Side-chain chemistry at an antibody interface with a Roadblock/LAMTOR2 domain

The site on this bdelloid rotifer Roadblock/LAMTOR2 domain-containing protein posed a problem of mixed chemistry: strands bearing arginines and backbone hydrogen-bonding groups lay among acidic residues and scattered hydrophobic side chains. An antibody Fv had to accommodate them all. All structures and binding effects described here were computed, not measured.

Target: MAFREVEGLLDRILALENVSGYVCMNPTGVPIRTTFDDEYTTKLVTQLHPFLERIKRTANHIGLKSVNELRLKTQKCEFLIRTDKECSFIVVQRQKKTKIETED

Starting Fv: VH: QVQLQESGPGLVKPSETLSLTCTVSGYSIDPGFSYGWIRQPPGKGLEWIGSIYESGKTYYNPSLKTRVTISVDTSKNQFSLKLSSVTAADTAVYYCARSIGISIISAKYYSIRITIWGQGTMVTVSS VL: QSALTQPPSASGSPGQSVTISCTGTSSDIGRYNAVSWYQQHPGKAPKLMIYEVSKRPSGVPDRFSGSKSGNTASLTVSGLQAEDEADYYCSSYAGNKRLVFGGGTKLTVL

Numbering is sequential along each chain. Binder residues are labelled VH or VL; unlabelled residues are the target's. Each round edited the best design so far, termed the template.

1. The binder was altered by VH tyrosine 27 to leucine and isoleucine 100 to asparagine, and its predicted grip loosened. In CDR-H1, the ring had rested against Glu17, Asn18 and Arg94, whereas leucine only grazed Asn18. In CDR-H3, asparagine gave up the hydrophobic contact with Leu14. Either loss could have contributed.

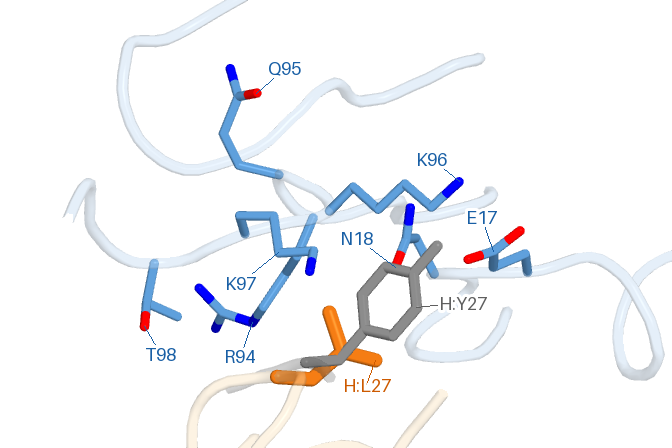
VH tyrosine 27 to leucine near Glu17, Asn18 and Arg94, with the old side chain gray, the new orange and target residues blue. These views use one predicted model apiece and draw its polar contacts as dashes; some don't hold up in repeat predictions, and the text doesn't count them.

2. Introduced together, VH phenylalanine 33 to leucine, glycine 101 to arginine and isoleucine 104 to leucine were a predicted setback for binding. VH Leu33 largely lost the ring's contact with Ser20, possibly the main cost. VH Arg101 remained marginal to Thr34 and Thr35, and VH Leu104 still met Arg33.

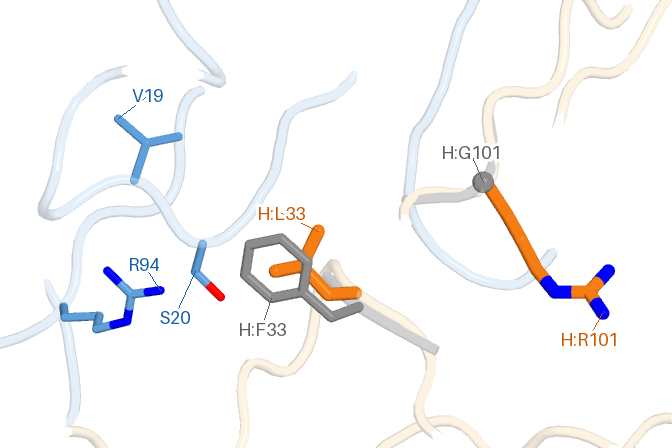
VH phenylalanine 33 to leucine and glycine 101 to arginine, with Val19, Ser20 and Arg94.

3. VH lysine 57 to leucine and VL lysine 97 to leucine left the binder about as potent as the template in prediction, and were not retained. The CDR-H2 leucine gained contact with Asp37, while the CDR-L3 leucine forfeited a salt bridge to Asp38. These effects may have cancelled, or both been minor.

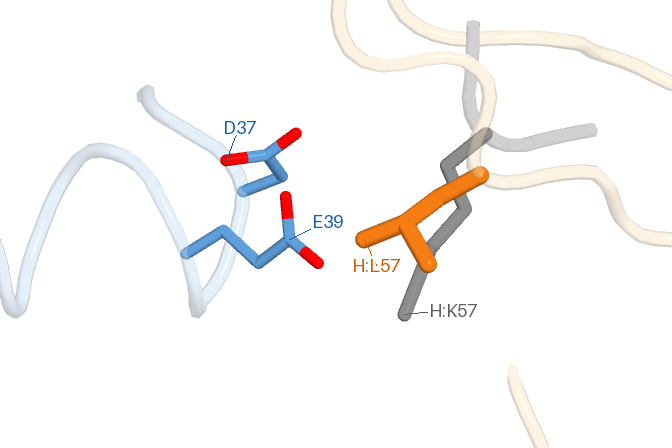
VH lysine 57 to leucine beside Asp37 and Glu39.

4. In terms of binding, VH aspartate 30 to isoleucine and isoleucine 104 to leucine presumably put the binder on par with the template, which stood. VH Ile30 traded a Ser20 hydrogen bond and an Arg94 salt bridge for broader packing that included Lys76, Cys77 and Gln93. VH Leu104 added Phe3 and Ile32 to its Arg33 contact. Packing perhaps compensated for lost polar bonds.

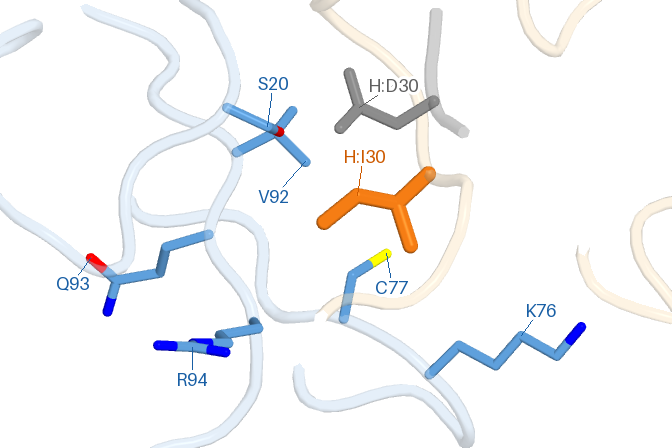
VH aspartate 30 to isoleucine among Ser20, Lys76, Cys77, Gln93 and Arg94.

5. VH proline 31 to leucine and serine 103 to lysine tightened the modelled grip, giving a new template. The pose shifted: VH residue 31 left Phe36 and Tyr40 for Lys76 and Arg94, and its backbone bonded to Ser20. VH Lys103 preserved the backbone pairing with Thr34 and added a salt bridge to Asp38, a plausible gain near an acidic stretch, although the edits were not separated.

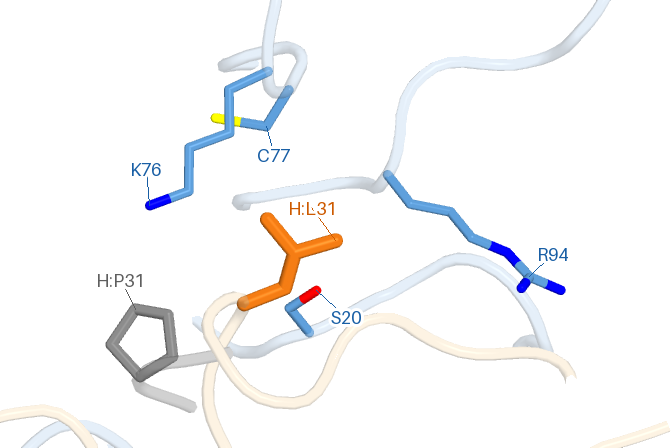
VH proline 31 to leucine near Ser20, Lys76 and Arg94, with the old binder superimposed on the new pose.

6. VH tyrosine 27 to histidine and isoleucine 102 to leucine were computed to be a setback for binding. Histidine hydrogen-bonded to Arg94 but lost the tyrosine's bonds to Ser20, perhaps through shorter reach. VH Leu102 retained contact with Arg33 but not Leu14.

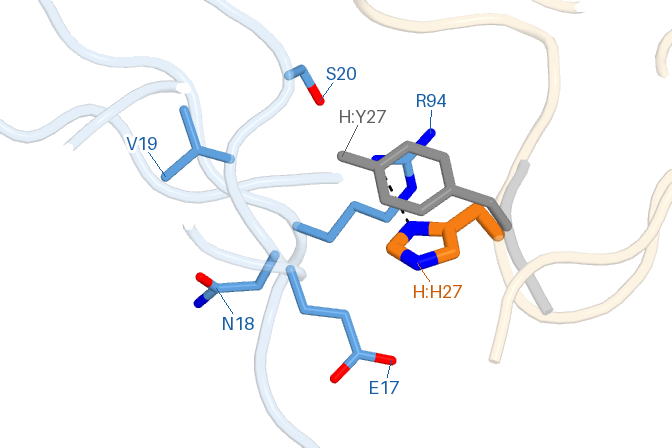
VH tyrosine 27 to histidine near Asn18, Ser20 and Arg94.

7. VH tyrosine 53 to serine and serine 55 to tryptophan rendered the binder far less potent in prediction. In CDR-H2, removing the ring nearly abolished its contact with Asp37. Tryptophan lay against Asp37 and Tyr40 but lost the serine's hydrogen bonds to Asp37. Relocating the aromatic bulk apparently suited this acidic patch poorly.

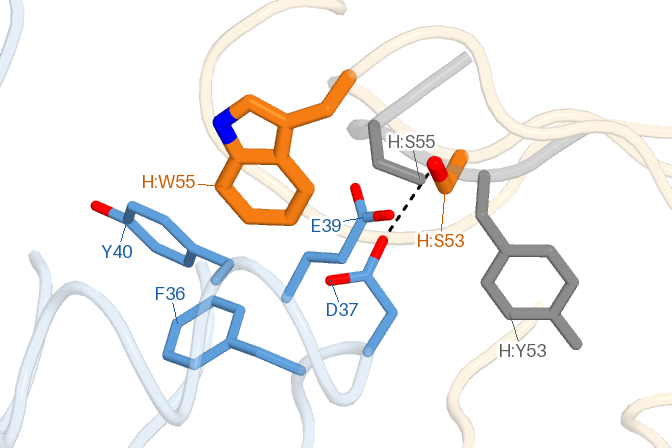
VH serine 55 to tryptophan and tyrosine 53 to serine, with Phe36, Asp37, Glu39 and Tyr40.

8. VH phenylalanine 33 to tyrosine and isoleucine 105 to lysine presumably made the binder far inferior to the template at binding. The added hydroxyl bonded to the Val19 backbone. VH Lys105 kept the backbone pairing with Ile32 but lost the isoleucine's packing against Pro31 and Ile32. Placing a charge at this hydrophobic patch seemed the likelier cause.

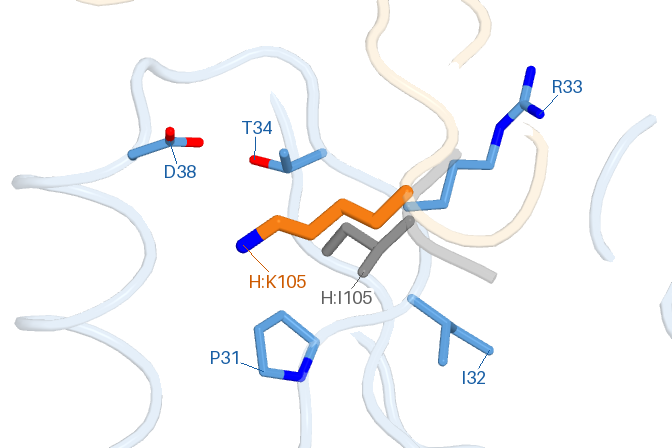
VH isoleucine 105 to lysine beside Pro31, Ile32 and Arg33.

9. The binder was altered by VH glutamate 54 to histidine and isoleucine 102 to threonine, and its predicted grip weakened. The glutamate had touched Phe36 and Tyr40, despite lying near the like-charged Asp37; histidine found no stable partner. Threonine kept Arg33 but lost Leu14, and CDR-H1 lost its contacts with Lys76. The cost could not be assigned to either edit.

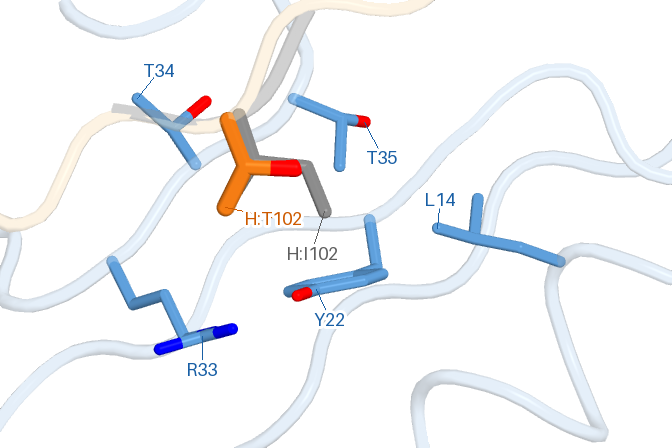
VH isoleucine 102 to threonine near Leu14, Tyr22 and Arg33.

10. Introduced together, VH isoleucine 102 to threonine, lysine 103 to tyrosine and serine 106 to arginine were a large predicted setback for binding. Leu14 contact and the Asp38 salt bridge were lost, although the Thr34 backbone pairing survived. VH Arg106, like the serine, merely brushed Ile32. The contacts did not clearly explain so large a decline.

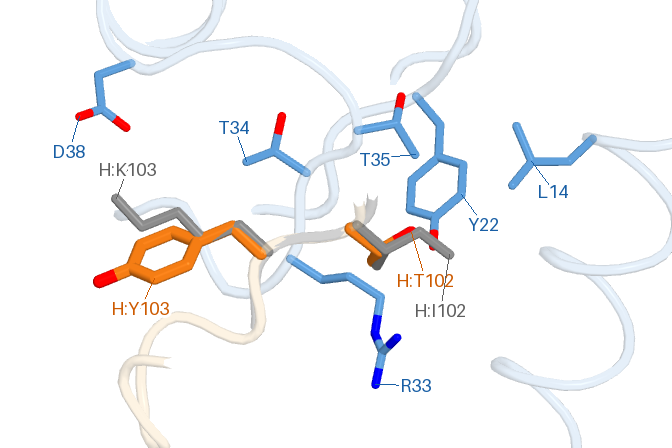
VH isoleucine 102 to threonine and lysine 103 to tyrosine, with Leu14, Arg33, Thr34 and Asp38.

11. VH isoleucine 100 to arginine, isoleucine 102 to threonine and tyrosine 109 to aspartate rendered the binder more potent in prediction, and all entered the template. Where isoleucine had only skimmed Leu14, arginine lay against it and hydrogen-bonded to the Val19 and Ser20 backbone, chemistry suited to a long hydrogen-bond donor. This may have outweighed the withdrawal of VH Thr102 from Leu14 and Arg33. VH residue 109 had no lasting contact in either form.

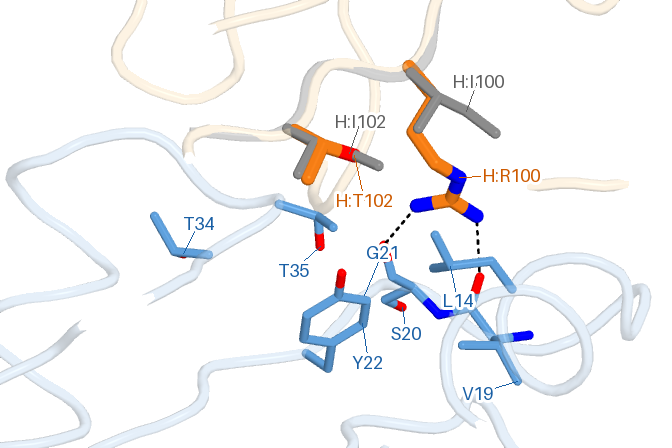
VH isoleucine 102 to threonine and isoleucine 100 to arginine, with Leu14, Val19, Ser20 and Tyr22.

12. For binding, VH tyrosine 27 to phenylalanine and isoleucine 105 to threonine presumably left the binder inferior to the template. Phenylalanine contacted Asn18, Ser20 and Arg94 but lacked the hydroxyl to bond with Ser20. Threonine bonded to the Pro31 backbone yet lost hydrophobic packing with that residue. Both positions had also featured in earlier declines, always alongside other edits.

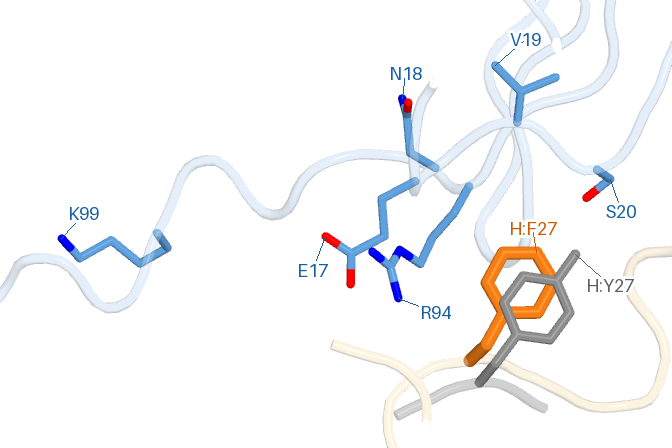
VH tyrosine 27 to phenylalanine near Asn18, Ser20 and Arg94.

13. VH lysine 103 to tyrosine and isoleucine 104 to threonine kept the modelled grip about as it was, and were not adopted. Tyrosine exchanged the Asp38 salt bridge for packing along Thr34, Thr35 and Phe36, while threonine hydrogen-bonded to Arg33 instead of resting against it. The salt bridge thus appeared replaceable, making its loss alone a doubtful explanation for round 10.

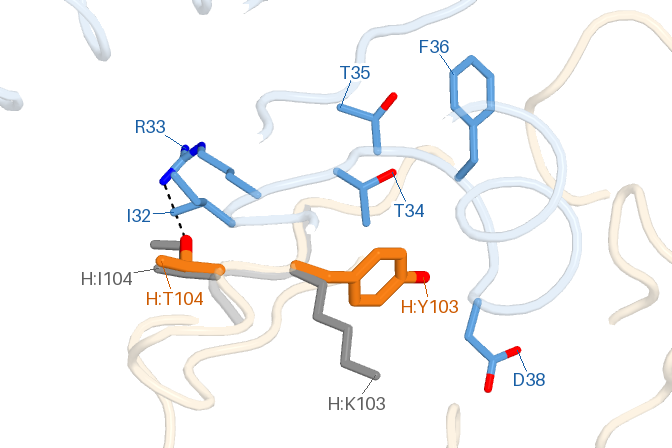
VH lysine 103 to tyrosine and isoleucine 104 to threonine, with Arg33, Thr34, Phe36 and Asp38.

14. VH leucine 31 to proline and glycine 101 to histidine were a predicted improvement for binding and became the template. The restored proline left Arg94 for Tyr40, while VH Asp30 regained its Ser20 hydrogen bond and VH Tyr27 lost its own. Histidine, like glycine, stayed marginal to Thr34 and Thr35, so contacts revealed no role for it. The reversion suggested that leucine had not been essential to the advance in round 5.

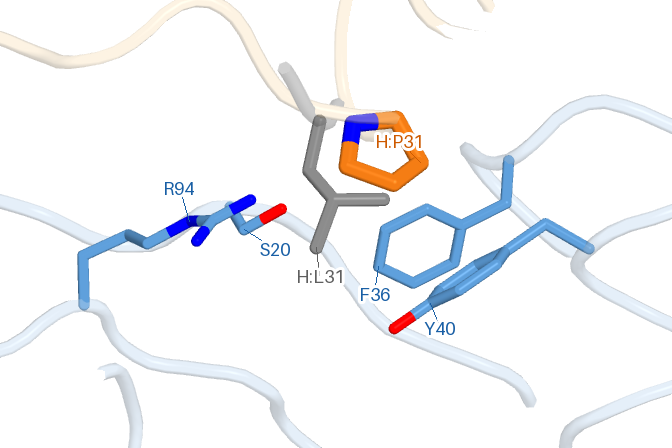
VH leucine 31 to proline with Ser20, Phe36, Tyr40 and Arg94.

15. VH serine 55 to asparagine and histidine 101 to phenylalanine rendered the binder less potent in prediction, and were discarded. Asparagine turned faint contacts with Asp37 and Glu39 into hydrogen bonds, and phenylalanine reached Phe36. These apparent gains left the decline unexplained.

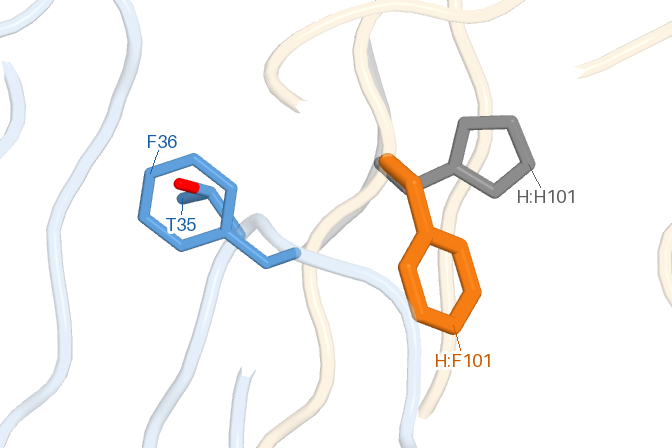
VH histidine 101 to phenylalanine beside Thr35 and Phe36.

The best design was that of round 14, with a confidently modelled interface and predicted binding far better than at the start. It differed by VH Arg100, His101, Thr102, Lys103 and Asp109.

Final Fv: VH: QVQLQESGPGLVKPSETLSLTCTVSGYSIDPGFSYGWIRQPPGKGLEWIGSIYESGKTYYNPSLKTRVTISVDTSKNQFSLKLSSVTAADTAVYYCARSRHTKIISAKDYSIRITIWGQGTMVTVSS VL: QSALTQPPSASGSPGQSVTISCTGTSSDIGRYNAVSWYQQHPGKAPKLMIYEVSKRPSGVPDRFSGSKSGNTASLTVSGLQAEDEADYYCSSYAGNKRLVFGGGTKLTVL

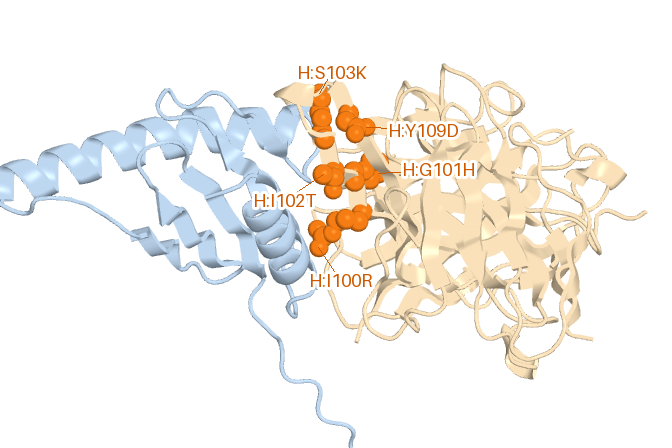
The final complex, with the target pale blue, the binder pale orange and side chains differing from the start as orange spheres.

Although every edit was tested in combination, the predictions favored a CDR-H3 that paired its backbone with Ile32 and Thr34, with hydrophobic VH Ile105 against Pro31 and Ile32, and VH Arg100 bonding to the Val19 and Ser20 backbone. VH position 103 suited lysine facing Asp38, though tyrosine could be tolerated, and position 104 accepted leucine or threonine beside Arg33. Around Asn18, Ser20 and Arg94, the preferred arrangement was VH Tyr27 with acidic VH Asp30 and Glu54. VH Pro31 met Tyr40, VH Tyr53 covered Asp37, and VL Lys55 bridged to Glu7 and Asp11. The predictions argued against polar replacements for VH Ile105, replacing VH Tyr27 or Phe33, enlarging VH Ser55, and assuming that more contacts meant tighter binding.